Researcher: The target is a cupin domain-containing protein from Pseudomonadota: MTGPKIYRWSELPREDVRPGVSRTAFRGENSVMVMNWLEPGMEKRPHSHPFEQLAYILSGRVRFEIGDEVVEVGAGEVLRIPPDVVHCGEAMGDEVAVNLDVFAPPRADYLHLTRYQDEDFG

The starting nanobody, numbered sequentially along its chain, is: QVQLQESGGGLVQAGGSLRLSCVASGRSISDDETVWFRQAPGKERKFVAAIYEDFTVYAESVKGRFTISRDNAKNTVHLQMNSLKPEDTAVYYCHSYDPYSGGNYWGKGTQVTVSS

Computed backbone of the complex, before any changes:
Amino acid sequence: MTGPKIYRWSELPREDVRPGVSRTAFRGENSVMVMNWLEPGMEKRPHSHPFEQLAYILSGRVRFEIGDEVVEVGAGEVLRIPPDVVHCGEAMGDEVAVNLDVFAPPRADYLHLTRYQDEDFG
Amino acid sequence: QVQLQESGGGLVQAGGSLRLSCVASGRSISDDETVWFRQAPGKERKFVAAIYEDFTVYAESVKGRFTISRDNAKNTVHLQMNSLKPEDTAVYYCHSYDPYSGGNYWGKGTQVTVSS
């Protein structure tokens, strides 16, 4: 193979996290990208973590509760969720929302999803 | 309730070593992501190292000098710190994250002081 190895999100190993939520991940040396598929009627799970989260909506619409704020975010839009802020996302409407999250440094608890990259990292 | 207790901090000369321990009680942390953070006075908390299953992640500033490890039999995560520098001086905090429940648990910190 000549050139960089190219991956397709739709072909990556995907885990079901909870009802209506599935995800996969793609790691770099200092970051991880996590693709989430959010189905209408999904189980919501408010949570927080001590690292910032950059959220990009690839398709569909997501209602984010971030601390005391509520925003709806659609395709092509981004937001930053600060560390330690309780947040929760929920697909709006009747179609699957696709949300990409970026973390730097990588969250170690996502790295099990990236074993398909192990040969690329040696 | 769940508690994390850090230990192993202290005063050490530059170039020296310390081994920190984070011991959990009240629940098992063997399936958690456990992270060491550090915070110098007046500065933001900074990531040092993380462990989840067999995966480890290190801040660039500590790669090759620090090693994170887990002893599940003792419900403990360690941070071996070698080749210490004055800029490593900080309070070191242990954080454990339950990826299933979303639970977040913090220790109270242990002071590390590296003199030149």

Modeller: Every structure and outcome here is a computer prediction, with nothing measured in a lab.

Researcher: What does Phe55Lys/Tyr100Glu do to the binder's affinity for the target?

Modeller: It lowers predicted affinity sharply. In the starting design, our first reference, Phe55 in CDR2 rests against the target's Leu111, His112 and Arg115, while Tyr100 in CDR3 hydrogen-bonds through its backbone to the target's Arg45. The mutant has no reliable binding pose. Trading a ring for a positive charge beside Arg115 may be costly, though either mutation could be responsible.

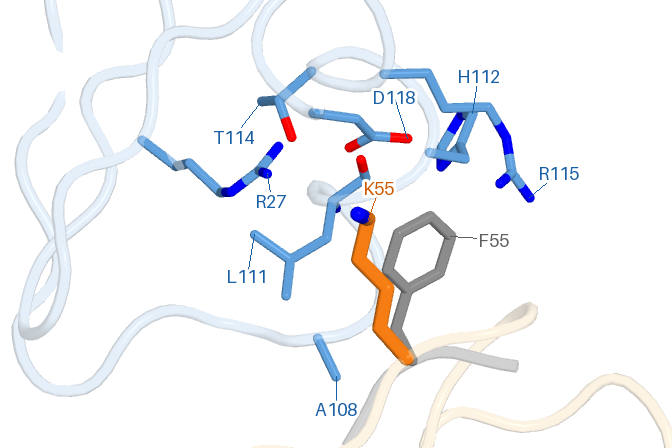
Phe55Lys laid onto the reference pose near target Leu111, His112 and Arg115, with the old side chain gray, the new one orange and target residues blue. Only one of the repeated predictions is pictured each time, with dashes for its possible hydrogen bonds; the text goes by what most predictions agree on, which may be fewer bonds.

Researcher: Would ordering Pro99Val/Gly102Tyr give me a better binder than I have now?

Modeller: Yes, a better one by prediction, and it becomes the reference. In CDR3, Pro99 only grazes the target's Asp109, and Gly102 its Ser48. Val99 now packs against Asp109, while Tyr102 lies against the target's Arg45 and His47 and hydrogen-bonds to its Arg18. Both add contact, so both may contribute.

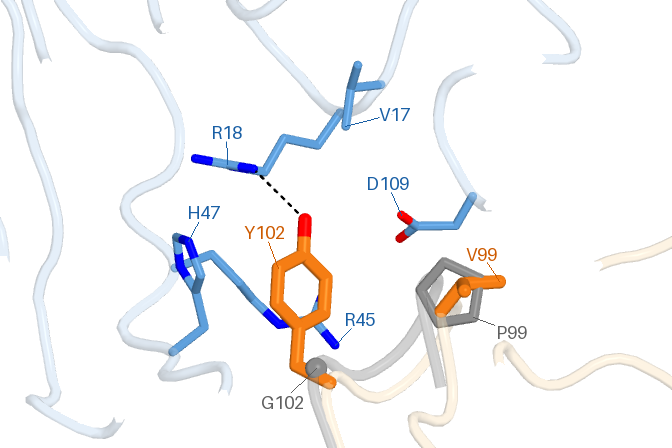
Gly102Tyr and Pro99Val with target Arg18, Arg45, His47 and Asp109.

Researcher: Would Asp54Gly/Val57Ala hurt how this binder sticks to the target?

Modeller: Yes, it's predicted to hurt badly. Asp54 in CDR2 forms a salt bridge with the target's Arg115, which glycine cannot keep. Nearby, Val57 sits against the target's Pro106 and Ala108, whereas the shorter alanine hardly reaches Pro106. A charge pair and a hydrophobic contact disappear together, and their costs can't be separated.

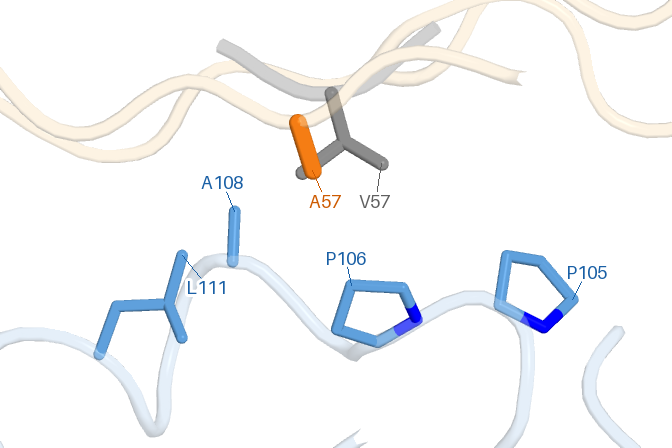
Val57Ala with target Pro105, Pro106, Ala108 and Leu111.

Researcher: Does Glu33Arg/Tyr102Pro compromise binding relative to the reference?

Modeller: Yes, it compromises predicted binding. Glu33 in CDR1 touches the target's Ala108 and Asp109 and hydrogen-bonds to the Ala108 backbone, although its charge is close to the like-charged Asp109. Arg33 gains a salt bridge with Asp109 and contact with target Phe51, but loses that hydrogen bond and approaches the positive Arg107. Pro102 still touches target Arg45 and His47 but cannot bond to Arg18. The new salt bridge apparently doesn't cover these costs.

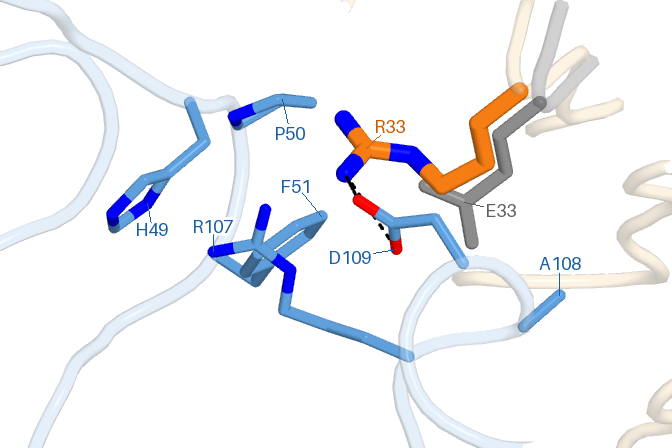
Glu33Arg with target Phe51, Arg107, Ala108 and Asp109.

Researcher: Does Glu33Ser/Tyr97Ser confer improved recognition of the target?

Modeller: No, modelled recognition is about the same, so the reference stays. Ser33 keeps contact with the target's Asp109, shedding both the Ala108 hydrogen bond and the charge repulsion. In CDR3, Ser97 gives up the tyrosine's contact with target His49. Either the lost contacts matter little, or relief from repulsion offsets them.

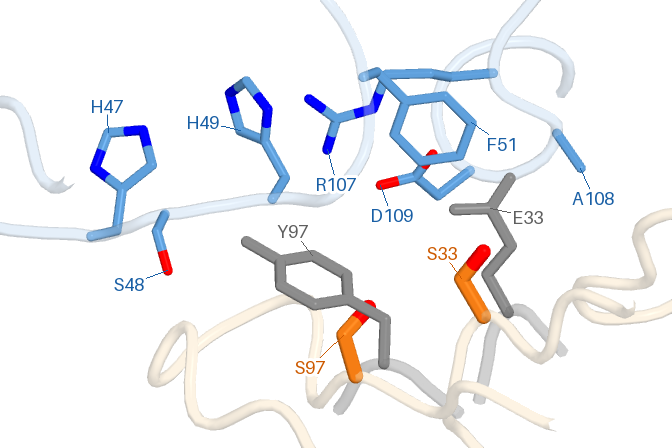
Glu33Ser and Tyr97Ser with target His49, Ala108 and Asp109.

Researcher: Would Glu33Trp/Tyr100Trp be a step backward for this binder?

Modeller: Yes, predicted binding worsens. Trp33 spreads across the target's Phe51, Arg107, Ala108 and Asp109 but loses the hydrogen bond to Ala108. Trp100 keeps the same backbone bond to target Arg45 that tyrosine makes. A large ring at 33 may suit this charged patch poorly despite touching more of it, though Trp100 could share the blame.

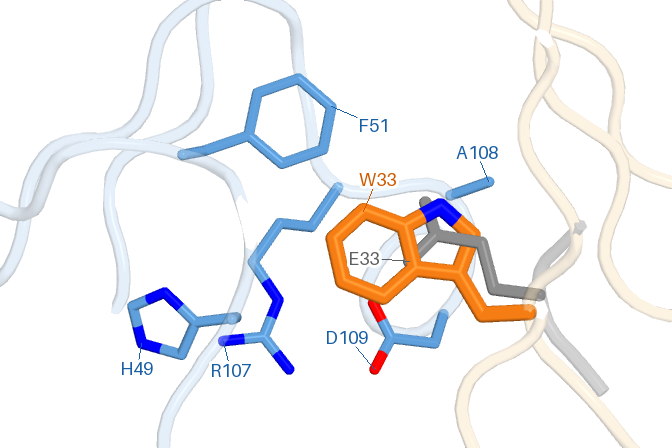
Glu33Trp with target Phe51, Arg107, Ala108 and Asp109.

Researcher: What does Val35Thr/Phe55Tyr do to affinity?

Modeller: It raises predicted affinity, giving us a new reference. Tyr55 keeps the ring against the target's Leu111 and His112 and adds a hydrogen bond to Arg115, something phenylalanine's side chain cannot offer. In CDR1, Thr35 only brushes the target's Phe51, where valine packs against it. The new bond looks the likelier source of the gain, but the mutations come together.

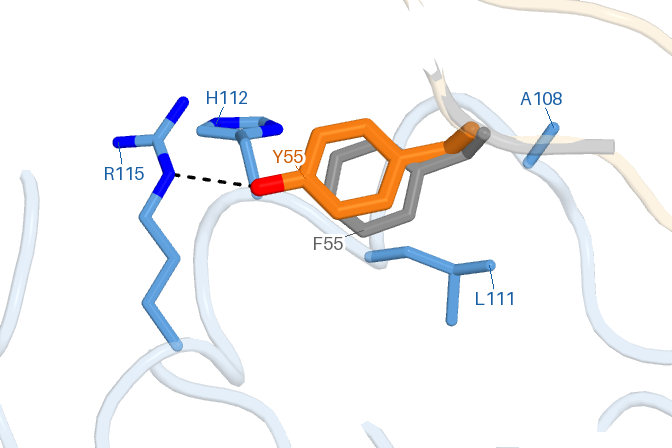
Phe55Tyr with target Leu111, His112 and Arg115.

Researcher: Would ordering Thr35Val/Ser101Thr get me a better binder?

Modeller: No, an equivalent one by prediction, so we keep the reference. Val35 recovers its contact with the target's Phe51. In CDR3, Thr101 skims the target's Arg45, where serine has no lasting contact, and Tyr55 also settles against target Arg115. Since restoring valine makes little difference here, Tyr55 probably accounts for the previous gain.

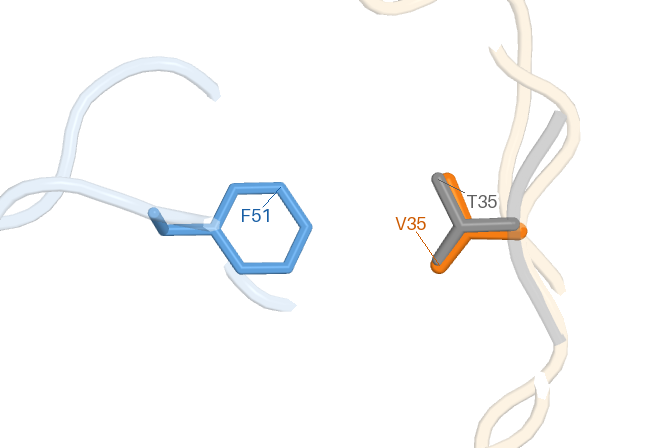
Thr35Val with target Phe51.

Researcher: Would His95Tyr/Tyr97Lys hurt how the binder sticks?

Modeller: Yes, it's expected to hurt. At the base of CDR3, Tyr95 sits against the target's Pro50 as histidine does. Lys97 exchanges contact with target His49 for a salt bridge with Asp109, but also comes near Arg107. Serine at 97 is tolerated in its pairing, so I suspect the added positive charge, or the bulkier Tyr95, more than the lost ring.

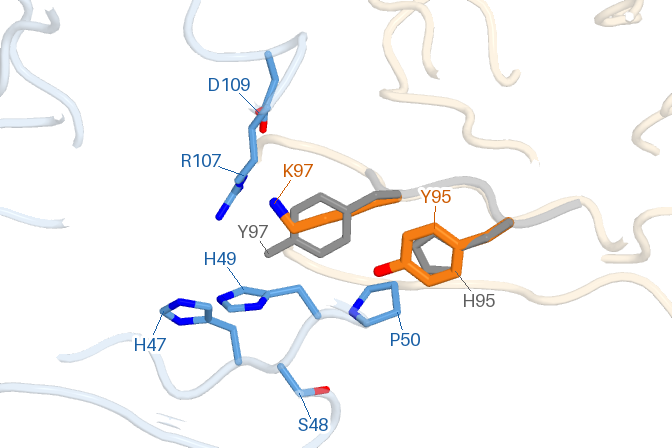
Tyr97Lys and His95Tyr with target His49, Pro50, Arg107 and Asp109.

Researcher: Does Glu33Tyr/Asn104Gln compromise binding?

Modeller: Yes, severely, according to the prediction. In this reference, Glu33 has a salt bridge with the target's Arg107 as well as its Ala108 hydrogen bond. Tyr33 loses both and covers the same patch as tryptophan. In CDR3, Gln104 retains asparagine's bond to the backbone of target Ser48 and adds another to that residue. That points toward the ring at 33, though the longer glutamine isn't cleared.

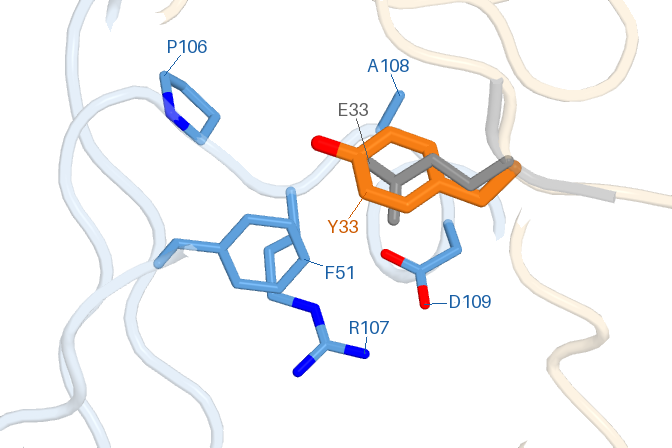
Glu33Tyr with target Phe51, Arg107, Ala108 and Asp109.

Researcher: Does Val57Phe/Tyr102His improve recognition of the target?

Modeller: No, predicted recognition is much worse, and this candidate has no trustworthy pose. Phenylalanine may be too large for valine's place against the target's Pro106 and Ala108. Histidine, shorter than tyrosine, may miss the hydrogen bond to target Arg18. Without a pose, both explanations are guesses.

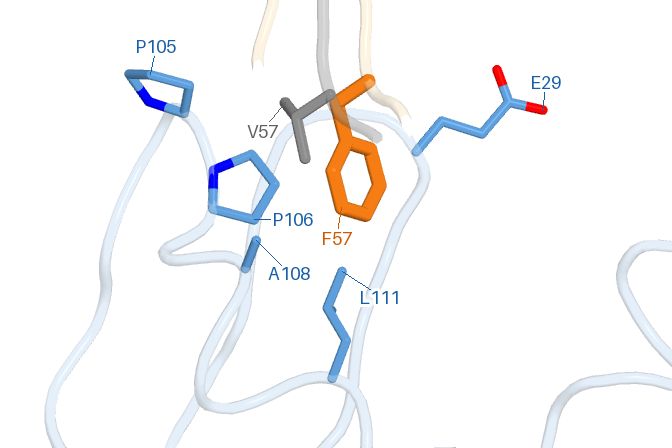
Val57Phe with target Pro105, Pro106, Ala108 and Leu111.

Researcher: Would Thr35Ser/His95Lys be a step backward?

Modeller: Yes, a long one in the prediction, with no dependable pose. In the reference, Thr35 has only marginal contact with the target's Phe51, while His95 rests on Pro50. A flexible, charged lysine may be a poor substitute against that nonpolar proline. Tyrosine at 95 also appears in a losing pair, so histidine's compact ring may fit best, though Ser35 could matter too.

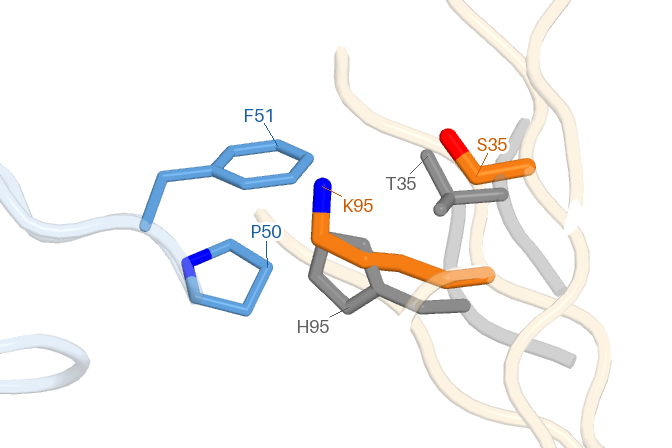
His95Lys and Thr35Ser with target Pro50 and Phe51.

Researcher: What does Tyr52Ile/Tyr97Arg do to affinity?

Modeller: It lowers computed affinity. In CDR2, Ile52 keeps tyrosine's contacts with the target's Ala108 and Asp109, and Glu33 gains a hydrogen bond to the Asp109 backbone. Arg97 behaves like Lys97, leaving target His49 to pair with Asp109 while approaching Arg107. The repeat suggests that a positive charge fits poorly here, although losing the ring at 52 may also cost something.

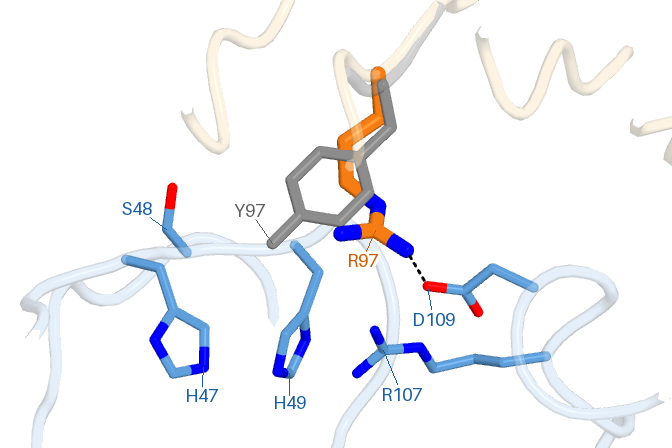
Tyr97Arg with target His49, Arg107 and Asp109.

Researcher: Would ordering Tyr52Ser/Tyr100Phe give me a better binder?

Modeller: No, it's predicted to be far worse, and no convincing pose emerges. Serine removes most of the side chain that Tyr52 lays against the target's Ala108 and Asp109. Tyr100 scarcely touches the target's Arg45 in this reference, and phenylalanine removes only its hydroxyl. Position 52 is therefore the stronger suspect.

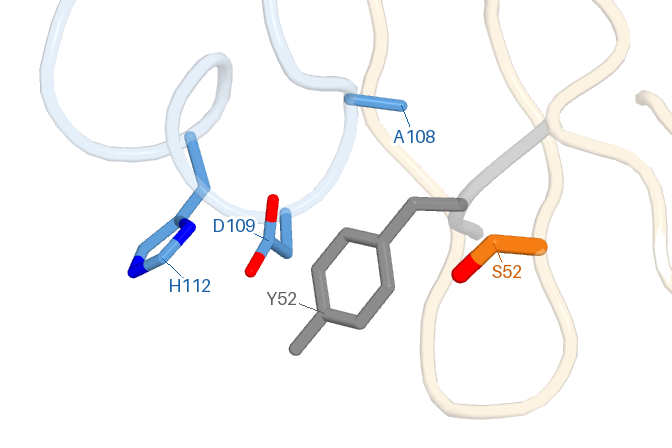
Tyr52Ser with target Ala108, Asp109 and His112.

Researcher: Would Ala50Ser/Tyr55Arg hurt how it sticks to the target?

Modeller: Yes, it's predicted to hurt a great deal. Ser50 in CDR2 just grazes the target's Ala108, as alanine does. Arg55 still touches target Leu111 and Arg115 and gains a salt bridge with Asp118, but loses the His112 contact and the Arg115 hydrogen bond. It also sits close to the target's Arg27 and Arg115, whose repulsion plausibly outweighs the bridge.

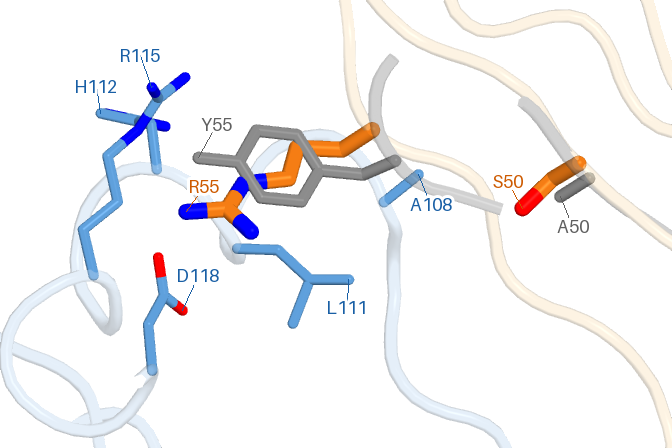
Tyr55Arg and Ala50Ser with target Ala108, Leu111, His112, Arg115 and Asp118.

Researcher: Does Glu33Arg/Tyr52Lys compromise binding relative to the reference?

Modeller: Yes, predicted binding falls steeply, and the candidate can't be placed reliably. It gives up Glu33, which pairs with the target's Arg107, and the Tyr52 ring that lies against target Ala108 and Asp109. Although Asp109 might seem to invite positive charges, adding two so near Arg107 may bring more repulsion than attraction.

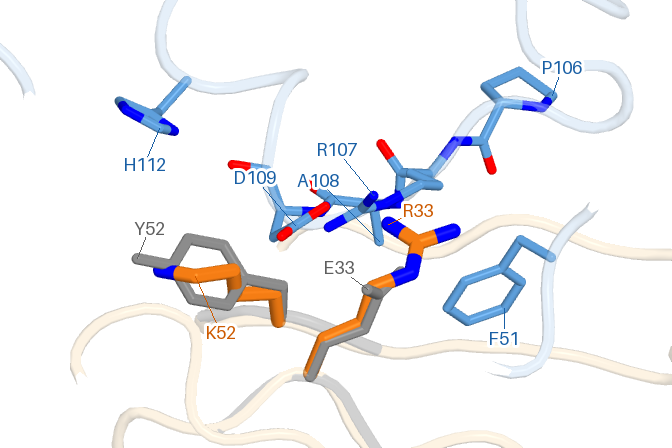
Glu33Arg and Tyr52Lys laid onto the reference pose near target Arg107, Ala108 and Asp109.

Researcher: Does Glu33Asn/Tyr100Lys confer improved recognition?

Modeller: Yes, predicted recognition improves greatly, and this becomes the reference. Asn33 gives up the salt bridge with target Arg107 and the bond to Ala108, but hydrogen-bonds to Asp109 instead of repelling it. Serine also removes that repulsion but lacks this bond, which may help explain why its candidate only holds level. Lys100, like tyrosine, hardly touches the target's Arg45. The contacts point to Asn33, but nothing isolates it from Lys100.

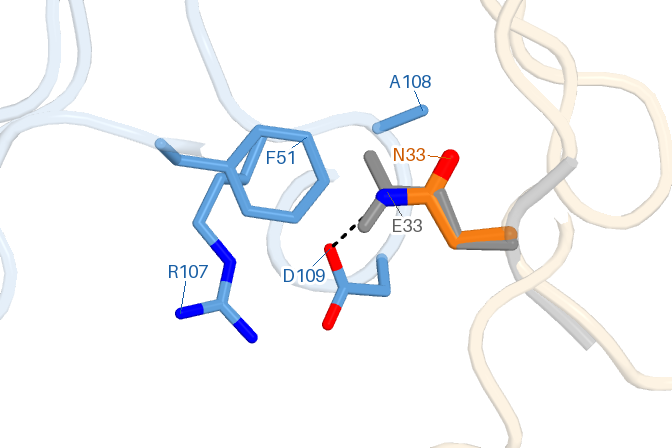
Glu33Asn with target Phe51, Arg107, Ala108 and Asp109.

Researcher: Would Tyr55Arg/Asn104Phe be a step backward?

Modeller: Yes, predicted binding worsens drastically, leaving no credible pose. Arginine again displaces the ring that fits against the target's Leu111, His112 and Arg115. Phenylalanine's side chain cannot reproduce the hydrogen bond from Asn104 to the backbone of target Ser48. Either loss could be enough.

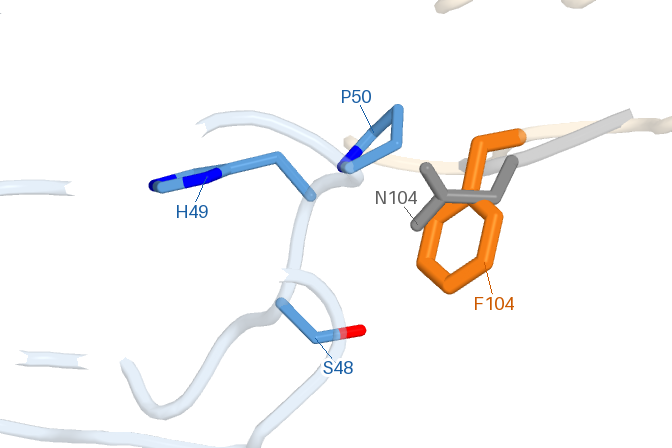
Asn104Phe laid onto the reference pose near target Ser48, His49 and Pro50.

Researcher: Which design comes out best overall?

Modeller: The one carrying Glu33Asn/Val35Thr/Phe55Tyr/Pro99Val/Tyr100Lys/Gly102Tyr. It has a confidently modelled interface and is predicted to bind far better than the start.

Its sequence is: QVQLQESGGGLVQAGGSLRLSCVASGRSISDDNTTWFRQAPGKERKFVAAIYEDYTVYAESVKGRFTISRDNAKNTVHLQMNSLKPEDTAVYYCHSYDVKSYGNYWGKGTQVTVSS

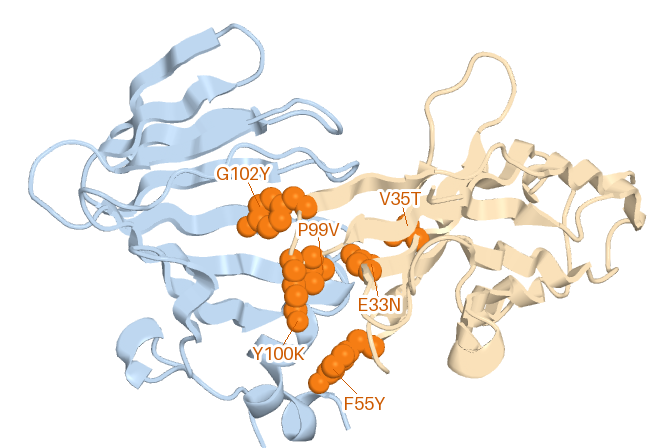
The whole final complex, with the target pale blue, the binder pale orange and side chains that differ from the start as orange spheres.

Researcher: What does this target want from a binder?

Modeller: Because the mutations come in pairs, each preference is an inference. Along the target's stretch from Pro106 to Arg115, the predictions favor a small, neutral hydrogen-bonding residue at binder position 33, best of all asparagine, facing Asp109. They favor tyrosine at 52 against Ala108 and Asp109, a modest hydrophobic side chain such as valine at 57 against Pro106, and tyrosine at 55 for both packing and a bond to Arg115.

In CDR3, they favor a compact ring at 95 on the target's Pro50, valine at 99 against Asp109, tyrosine at 102 reaching Arg18, Arg45 and His47, and asparagine at 104 bonding to the Ser48 backbone.

The binder's framework also takes part, untested by mutation. Its Phe37 and Trp106 lie against target Pro50 and its Phe47 against Pro105, while its Arg45 pairs with Asp84 and its Lys63 bonds to Asn30.

The predictions disfavor large rings at 33, shrinking 52 or 57, and positive charges at 33, 52, 55, 95 or 97. The target's Asp109 and Asp118 both have arginines nearby, and every candidate that gains a salt bridge to either is predicted to bind worse. Neutral hydrogen bonds and well-fitted packing fare better.